Scientist: The target is riboflavin kinase from Candida glabrata: MTVRDVDVPIPEQPGAPYPIVTKCCDIVCGFGRGSSELGIPTANVPVDQLPEVVNKLELGVYFGYAKVTPVAHDLEQVEREDGRVVSYNYGSHLEEDNGDLEVLPVVLSVGKNPFYHNDFKTVEIHILHDFKSTFYGAKIKFNILGYVRPELDYTSKEALIEDIKTDIEISKQVLDTEPYRAHMAELLK

The starting nanobody, numbered sequentially along its chain, is: QLQLVESGGGLVQAGGSMRLSCAASRNDNIPFVGWHRQAPGKQRELVAKIYDTLTEYADSVKGRFTISRDNTKNTVYLQMNSLKVEDTAVYYCAAFDGSFFGKYWGQGTQVTVSS

Co-folded model of the target and the binder:
């Protein structure tokens, strides 16, 4: 099976069920080391904080915009269920002069955690921006504007990484069109 | 390229045992590994999965199959005991690097259980 043998058309403008607009959600540490092993830092969002329609989405890769907001809170160490300890700084190191607080393009995955026995999806967001630090505990507001592809099977880690880069390129091109860019305003309210 | 390589398959009599191995082509740590199997004319099904020390098994193999990891060799094993003819399939390992963007698979190894 070739790495990318799927042709999903993307409309000139968002159509049902999009846009899906969230409220401010918690940024939590993800499963394992997450996509950082692939060189792709991500933010994880608890699905129970998301609109019900997200539970009906197909598994796969989506695109949209997001805005991260720091929370005033003492730094803390949080132990995950797997025993790993993660630092929560609540976004205290986000830098406005680096553009960290802007409305920014994202690619996101809707998937299922392989060890949970329920039907809840997981949402993992890659913000297309170079942050200088982690920001677990900060808030994220985002929208979902379209669908890139389903989950696919790959023959190597490098093939997976290459397809993620393609997802990013497709998403950037679509989001930089007027019908999609107009939806940035949803995240300023 | 980082690829998964399965080994250990072959022919075994019913009631016998066999151990499959899944190794990375490089010495990369792969935190999540799942074993799947596909019998002729059937869909691929999950058999067992391991994430760090957490394991899960399909009902059809629980108590007979054991998934384990040797981190010094970066290898995941599937120990199959009390094998039945219905366990005959191509067995694949799959890796998931903690990202829900996708997973990658090995080439498969044939397990044939004779009566």
């Amino acid at each position: 099976m070739t790495v990318r043998d799927v042709d999903v058309p993307i409309p000139e403008q968002p159509g049902a069920p999009y846009p899906i607009v969230t409220k401010c959600c918690d940024i939590v540490c993800g499963f394992g080391r997450g996509s950082s092993e692939l060189g792709i830092p991500t933010a994880n969002v608890p699905v129970d904080q998301l609109p019900e329609v997200v539970n009906k989405l197909e598994l796969g890769v989506y695109f949209g915009y997001a805005k991260v907001t720091p929370v005033a809170h003492d730094l803390e160490q949080v132990e995950r269920e797997d025993g790993r300890v993660v630092s929560y700084n609540y976004g205290s190191h986000l830098e406005e002069d680096n553009g960290d607080l802007e409305v920014l393009p994202v690619v996101l995955s809707v998937g299922k955690n392989p060890f949970y026995h329920n039907d809840f999806k997981t949402v993992e967001i890659h913000i297309l921006h170079d942050f200088k630090s982690t920001f677990y505990g900060a808030k994220i507001k985002f929208n979902i504007l379209g669908y890139v592809r389903p989950e696919l099977d790959y023959t190597s880690k490098e093939a997976l990484i290459e397809d993620i880069k393609t997802d990013i390129e497709i998403s950037k091109q679509v989001l930089d069109t007027e019908p999609y860019r107009a939806h940035m305003a949803e995240l300023l309210k | 390229q980082l690829q998964l390589v399965e080994s250990g398959g072959g022919l075994v009599q019913a009631g016998g045992s066999m151990r499959l191995s899944c190794a990375a082509s490089r010495n990369d740590n792969i935190p999540f590994v799942g074993w799947h199997r596909q019998a002729p004319g059937k869909q691929r099904e999950l058999v067992a999965k391991i994430y760090d020390t957490l394991t899960e098994y399909a009902d059809s193999v629980k108590g007979r199959f054991t998934i384990s990891r040797d981190n010094t060799k970066n290898t995941v094993y599937l120990q199959m005991n009390s094998l039945k003819v219905e366990d005959t399939a191509v067995y694949y390992c799959a890796a998931f690097d903690g990202s829900f963007f996708g997973k990658y698979w090995g080439q498969g190894t044939q397990v044939t259980v004779s009566s």

Colleague: Every structure and every effect on binding here is computed rather than measured.

Scientist: The first step is G102→A in the binder's CDR3, where glycine grazes target L152, Y154 and L160. Does it favour or disfavour binding?

Colleague: It strongly disfavours predicted binding. The complex can no longer be placed with confidence, so there are no new contacts to read. Perhaps even a methyl group lacks room, or the loop needs glycine's backbone freedom.

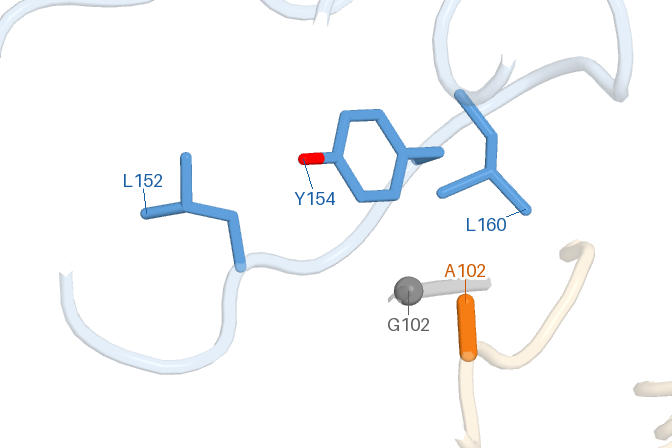
G102→A beside target L152, Y154 and L160, with the old side chain gray, the new one orange and target residues blue. In every panel, a dashed line is a polar contact in that particular model; the text follows the consensus of the predictions, so the two can differ.

Scientist: Binder S99, also in CDR3, lightly touches target G34, S35, L38 and E124. What would you expect from S99→I?

Colleague: Expect stronger binding, probably. Isoleucine packs against target L38 and I164, a nonpolar patch that likely suits it better than a small hydroxyl group. This becomes the parent sequence.

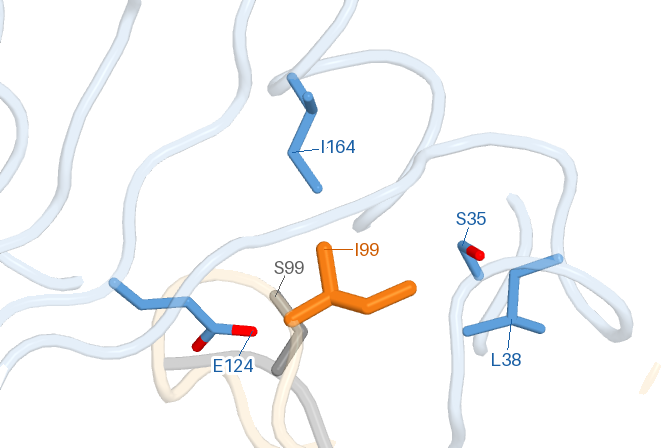
S99→I among target S35, L38, E124 and I164.

Scientist: In CDR1, P31 rests against target R33. Briefly: P31→Y and binding?

Colleague: Impairs it, by prediction, so proline stays. Tyrosine lies against target G32, R33 and R84, hydrogen bonding to the arginines. However, binder Q1, L2 and R26 lose polar links to target S156, K157 and E158, suggesting that fitting the ring costs contacts elsewhere.

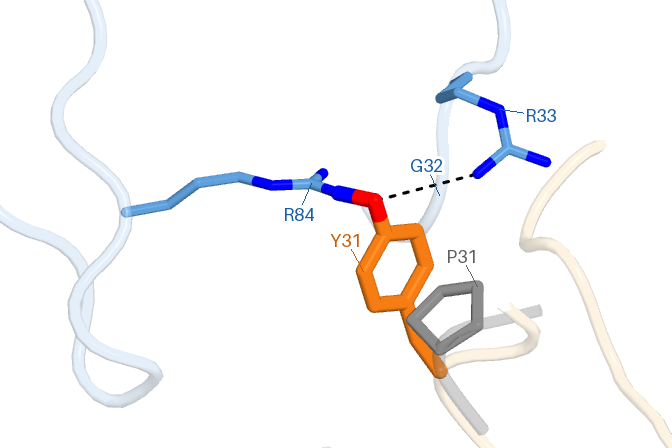
P31→Y with target G32, R33 and R84.

Scientist: Next door, binder F32 meets target F31, P114 and F115. Does F32→I make a better or a worse binder?

Colleague: Neither; predicted binding stays comparable, and the parent sequence stands. Isoleucine keeps target F31 and F115 but gives up P114, so this hydrophobic contact apparently needs no aromatic ring.

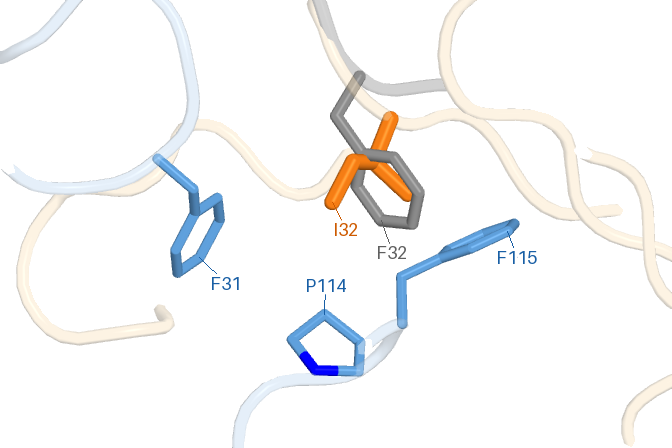
F32→I facing target F31, P114 and F115.

Scientist: F101 in CDR3 lies against target G111, T122 and E124. Does F101→G damage binding?

Colleague: It doesn't; modelled binding is stable, though the mutation isn't kept. Glycine only brushes target E151 and L152. Binder I99 gains contact with target G34, and binder F100 with target V61, which may offset the missing ring.

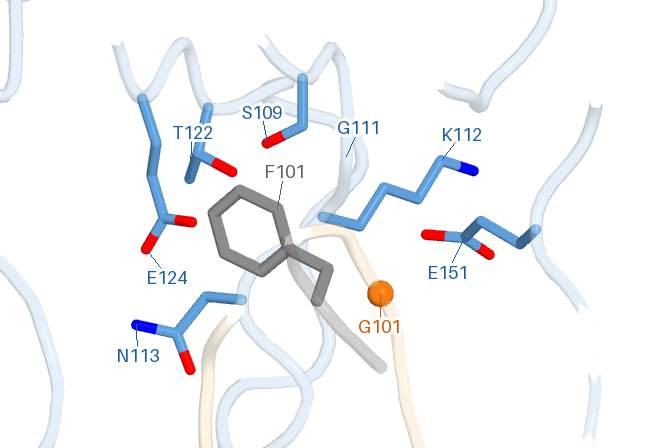
F101→G near target G111, T122, E124 and E151.

Scientist: Binder G102 now just skims target L160. Does G102→V favour or disfavour binding?

Colleague: It heavily disfavours computed binding and leaves no reliable bound arrangement, so glycine stays. Alanine and valine behave alike, which points to tight space or a backbone shape that only glycine adopts easily.

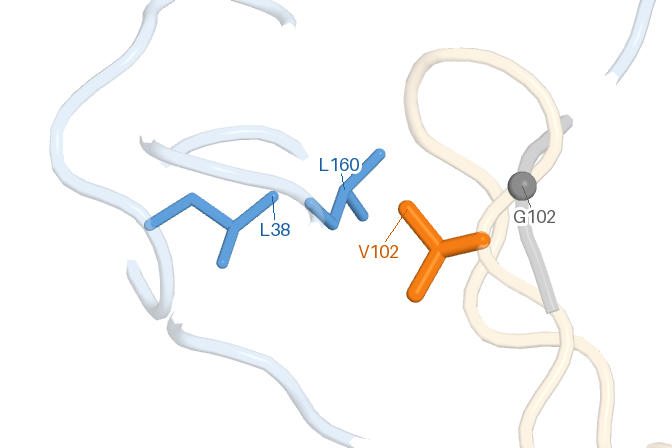
G102→V with target L38 and L160.

Scientist: This step pairs F32→L with D52→G. Binder F32 contacts target F31, P114 and F115, while D52 in CDR2 sits near target D82. What would you expect?

Colleague: Expect stronger binding, probably, and both join the parent sequence. Leucine keeps the same hydrophobic partners, while glycine scarcely touches target D82. Relieving repulsion between the aspartates is a plausible reason, but neither mutation is tested alone, so neither can take the credit.

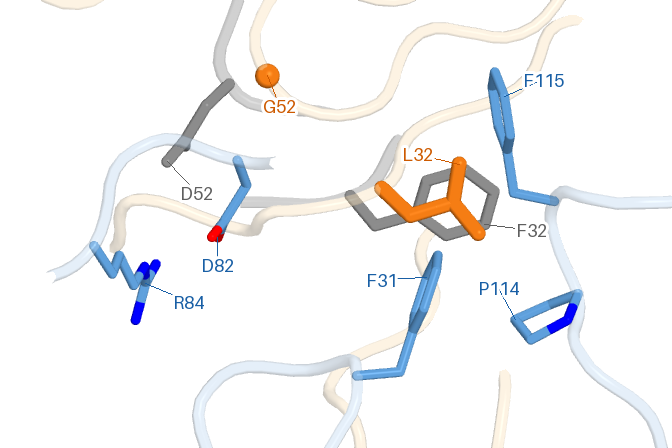
F32→L and D52→G amid target F31, D82, R84, P114 and F115.

Scientist: Y104 in CDR3 runs along target Y154, T155, S156 and K157. Briefly: Y104→Q and binding?

Colleague: Impairs it sharply in the prediction, so tyrosine remains. Glutamine keeps only target S156 and K157, and the backbone hydrogen bond between binder L2 and target K157 disappears. The broad ring probably covers this stretch in a way a flexible amide cannot.

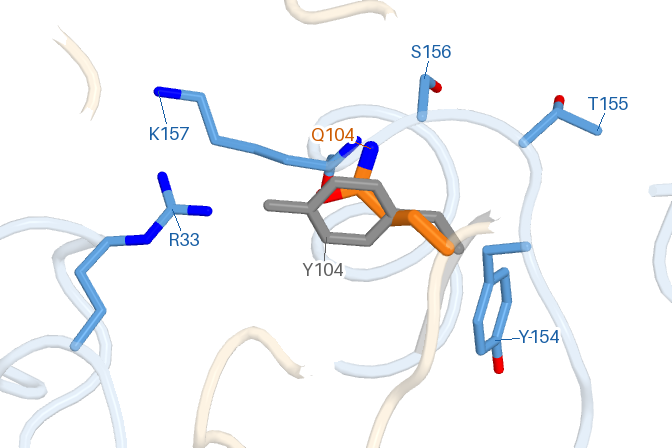
Y104→Q alongside target Y154, T155, S156 and K157.

Scientist: T55 in CDR2 makes glancing contact with target F115. Does T55→L give a better or a worse binder?

Colleague: Neither; it is predicted to be comparable, and isn't adopted. Leucine hardly reaches target F115 either, so its extra hydrophobic surface probably goes unused.

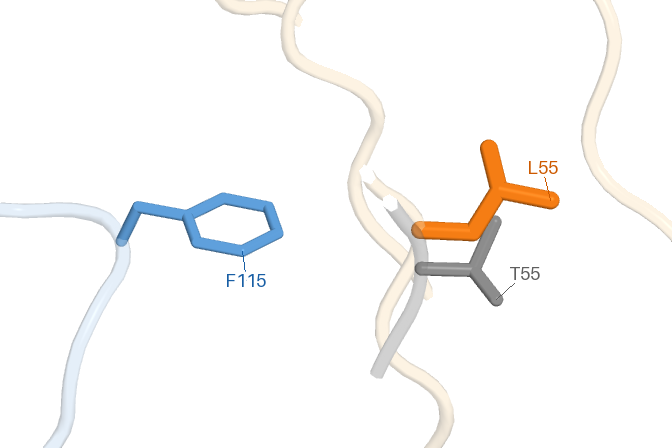
T55→L near target F115.

Scientist: Binder P31 currently sits against target G32 and R33. Assess whether P31→N damages binding.

Colleague: It doesn't; computed binding holds steady, and the parent sequence keeps proline. Asparagine hydrogen bonds to target D82 and the backbone of target F31, but binder L32 loses its packing against that F31. Gains and losses may cancel.

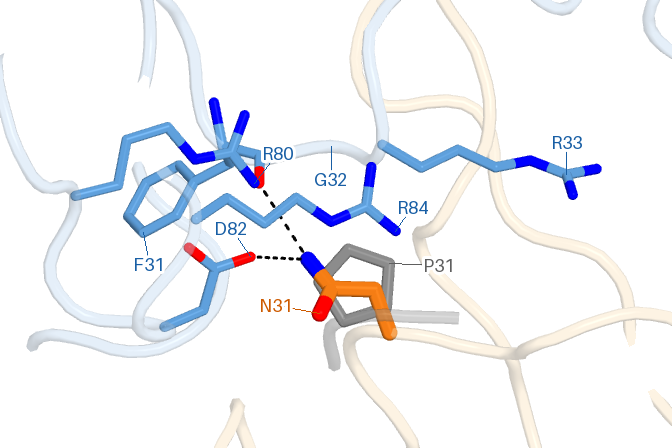
P31→N among target F31, G32, R33 and D82.

Scientist: Binder I99 nestles against target L38 and I164. Does I99→N favour or disfavour binding?

Colleague: It disfavours predicted binding, so isoleucine stays. Asparagine merely skirts target G34, E124, H126 and I164. With serine and asparagine both trailing isoleucine, this patch appears to prefer a nonpolar side chain.

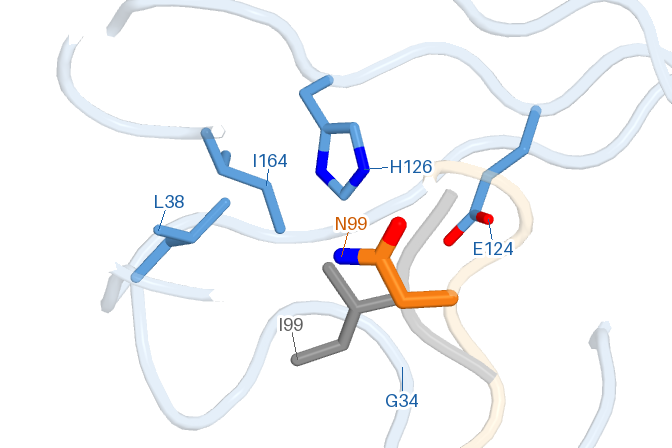
I99→N with target G34, L38, E124, H126 and I164.

Scientist: Y51 in CDR2 touches target F31, E81, D82 and F115, and hydrogen bonds to that F31's backbone. What would you expect from Y51→R?

Colleague: Expect roughly unchanged binding, and the same parent sequence. Arginine retains the hydrogen bond and the packing against both phenylalanines. It forms a salt bridge with target E81 but approaches the positive target R80, which may cancel the benefit.

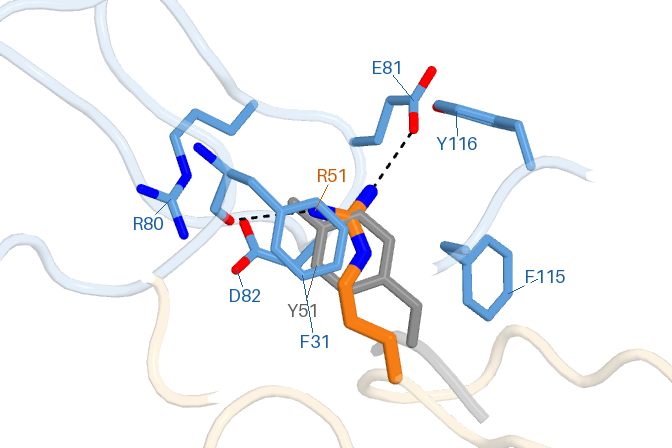
Y51→R beside target F31, R80, E81, D82 and F115.

Scientist: K49 in CDR2 leans on target F115 and hydrogen bonds to target H117 and the backbone of P114 and F115. Briefly: K49→Y and binding?

Colleague: No appreciable predicted effect, so lysine remains. Tyrosine lies against target P114 and F115, keeping the hydrogen bond to F115. Ring packing may make up for the lost polar contacts.

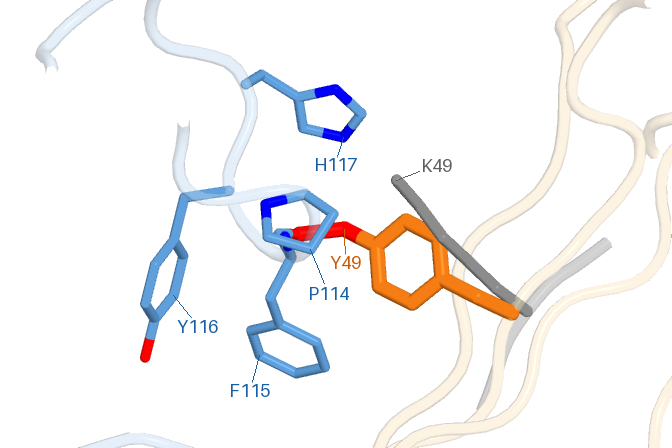
K49→Y next to target P114, F115, Y116 and H117.

Scientist: Now I30→Q with F100→P. Binder I30 grazes target R33. Binder F100 contacts target V61, V107, L108, S109, E124, H126 and I164, and its backbone hydrogen bonds to E124. A better or a worse binder?

Colleague: A worse binder, as modelled, and neither is kept. Glutamine makes only faint contacts, while proline retains just target H126 and I164. Proline lacks both the aromatic ring and a backbone NH to donate, a likely cause, though the pairing prevents assigning blame.

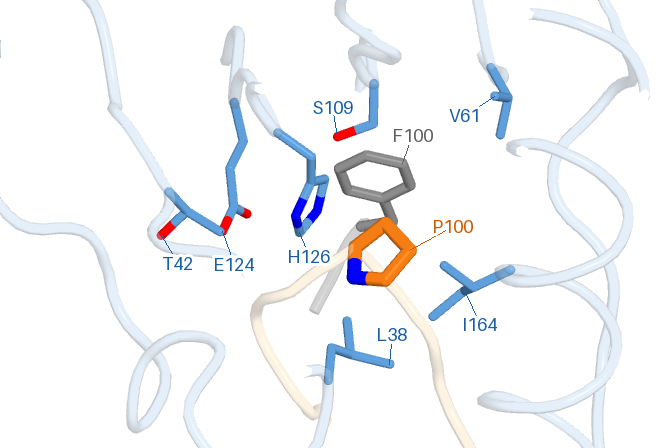
F100→P among target V61, S109, E124, H126 and I164.

Scientist: Binder Y51 still has its hydrogen bond and its contacts with target F31, E81, D82 and F115. Does Y51→G damage binding?

Colleague: It doesn't; predicted binding improves slightly, and glycine enters the parent sequence. It only brushes target F115, while binder E56 gains packing against target H117. The contacts don't really explain the gain, but the ring seems dispensable.

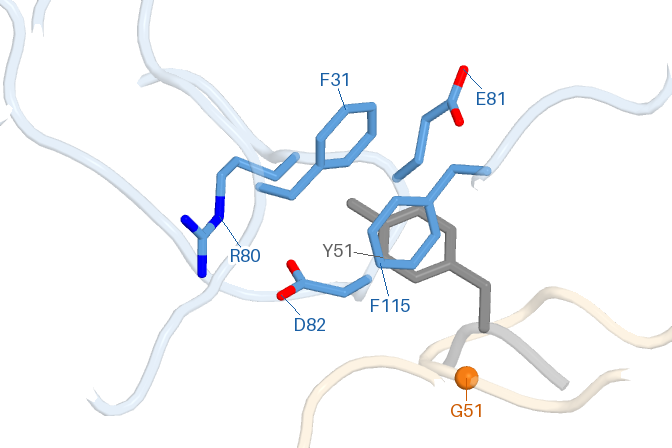
Y51→G with target F31, R80, E81, D82 and F115.

Scientist: Binder G51 and G52 lightly touch target F115 and D82, respectively. Do G51→F and G52→N together favour or disfavour binding?

Colleague: They disfavour computed binding, so both glycines stay. Phenylalanine packs against target F31, D82 and F115, and asparagine hydrogen bonds to D82. Yet binder D28 loses its salt bridge to target K157, and binder Y104 its contact with target T155. Those losses may outweigh the gains, though neither mutation is isolated.

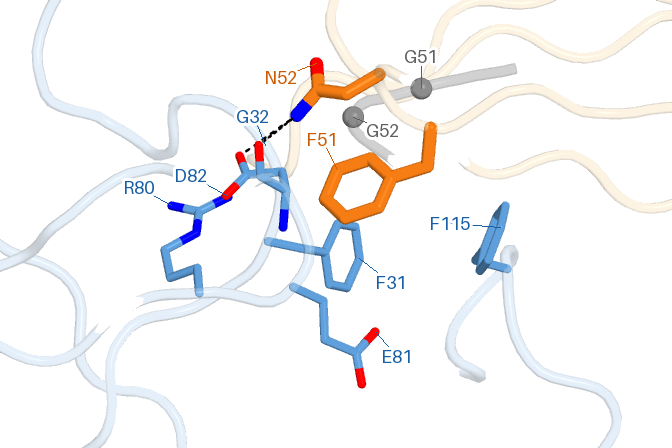
G51→F and G52→N near target F31, E81, D82 and F115.

Scientist: Which design comes out best overall?

Colleague: The one carrying F32→L, Y51→G, D52→G and S99→I. It is predicted to bind far better than the start, with moderate confidence in the interface: QLQLVESGGGLVQAGGSMRLSCAASRNDNIPLVGWHRQAPGKQRELVAKIGGTLTEYADSVKGRFTISRDNTKNTVYLQMNSLKVEDTAVYYCAAFDGIFFGKYWGQGTQVTVSS

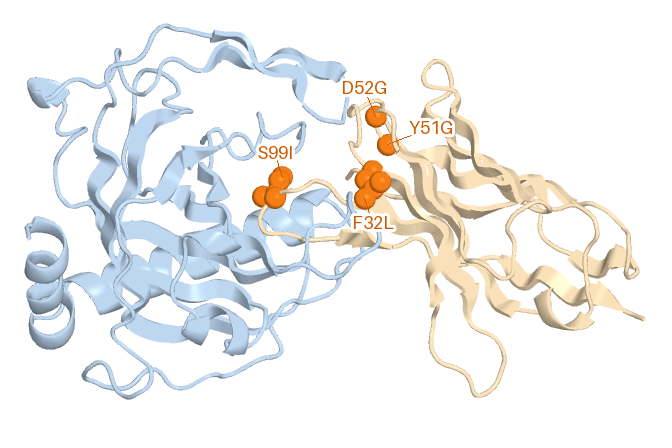
The whole final complex, with the target pale blue, the binder pale orange and side chains that differ from the start as orange spheres.

Scientist: So what does this target want from a binder?

Colleague: The predictions favour an interface carried largely by CDR3. That means a hydrophobic side chain at binder position 99 against target L38 and I164, glycine at 102, and tyrosine at 104 along target Y154 to K157. Binder F100, lying against the target's strands, is probably worth keeping too. So are the framework's backbone hydrogen bonds, from L2 to target K157 and from W105 to target Y154, although neither residue is mutated here.

Near target F31 and F115, the predictions accept several hydrophobic side chains at binder position 32, and the best design has glycines at 51 and 52, leaving no acidic residue at 52 to face target D82. Binder positions 49, 55 and 101 tolerate the substitutions tried without gaining from them.

The predictions argue against a side chain at 102, a polar residue at 99, glutamine at 104, a bulky ring at 31 and probably proline at 100. They also favour judging the whole interface, since extra contacts in CDR1 or CDR2 can come with losses around target K157.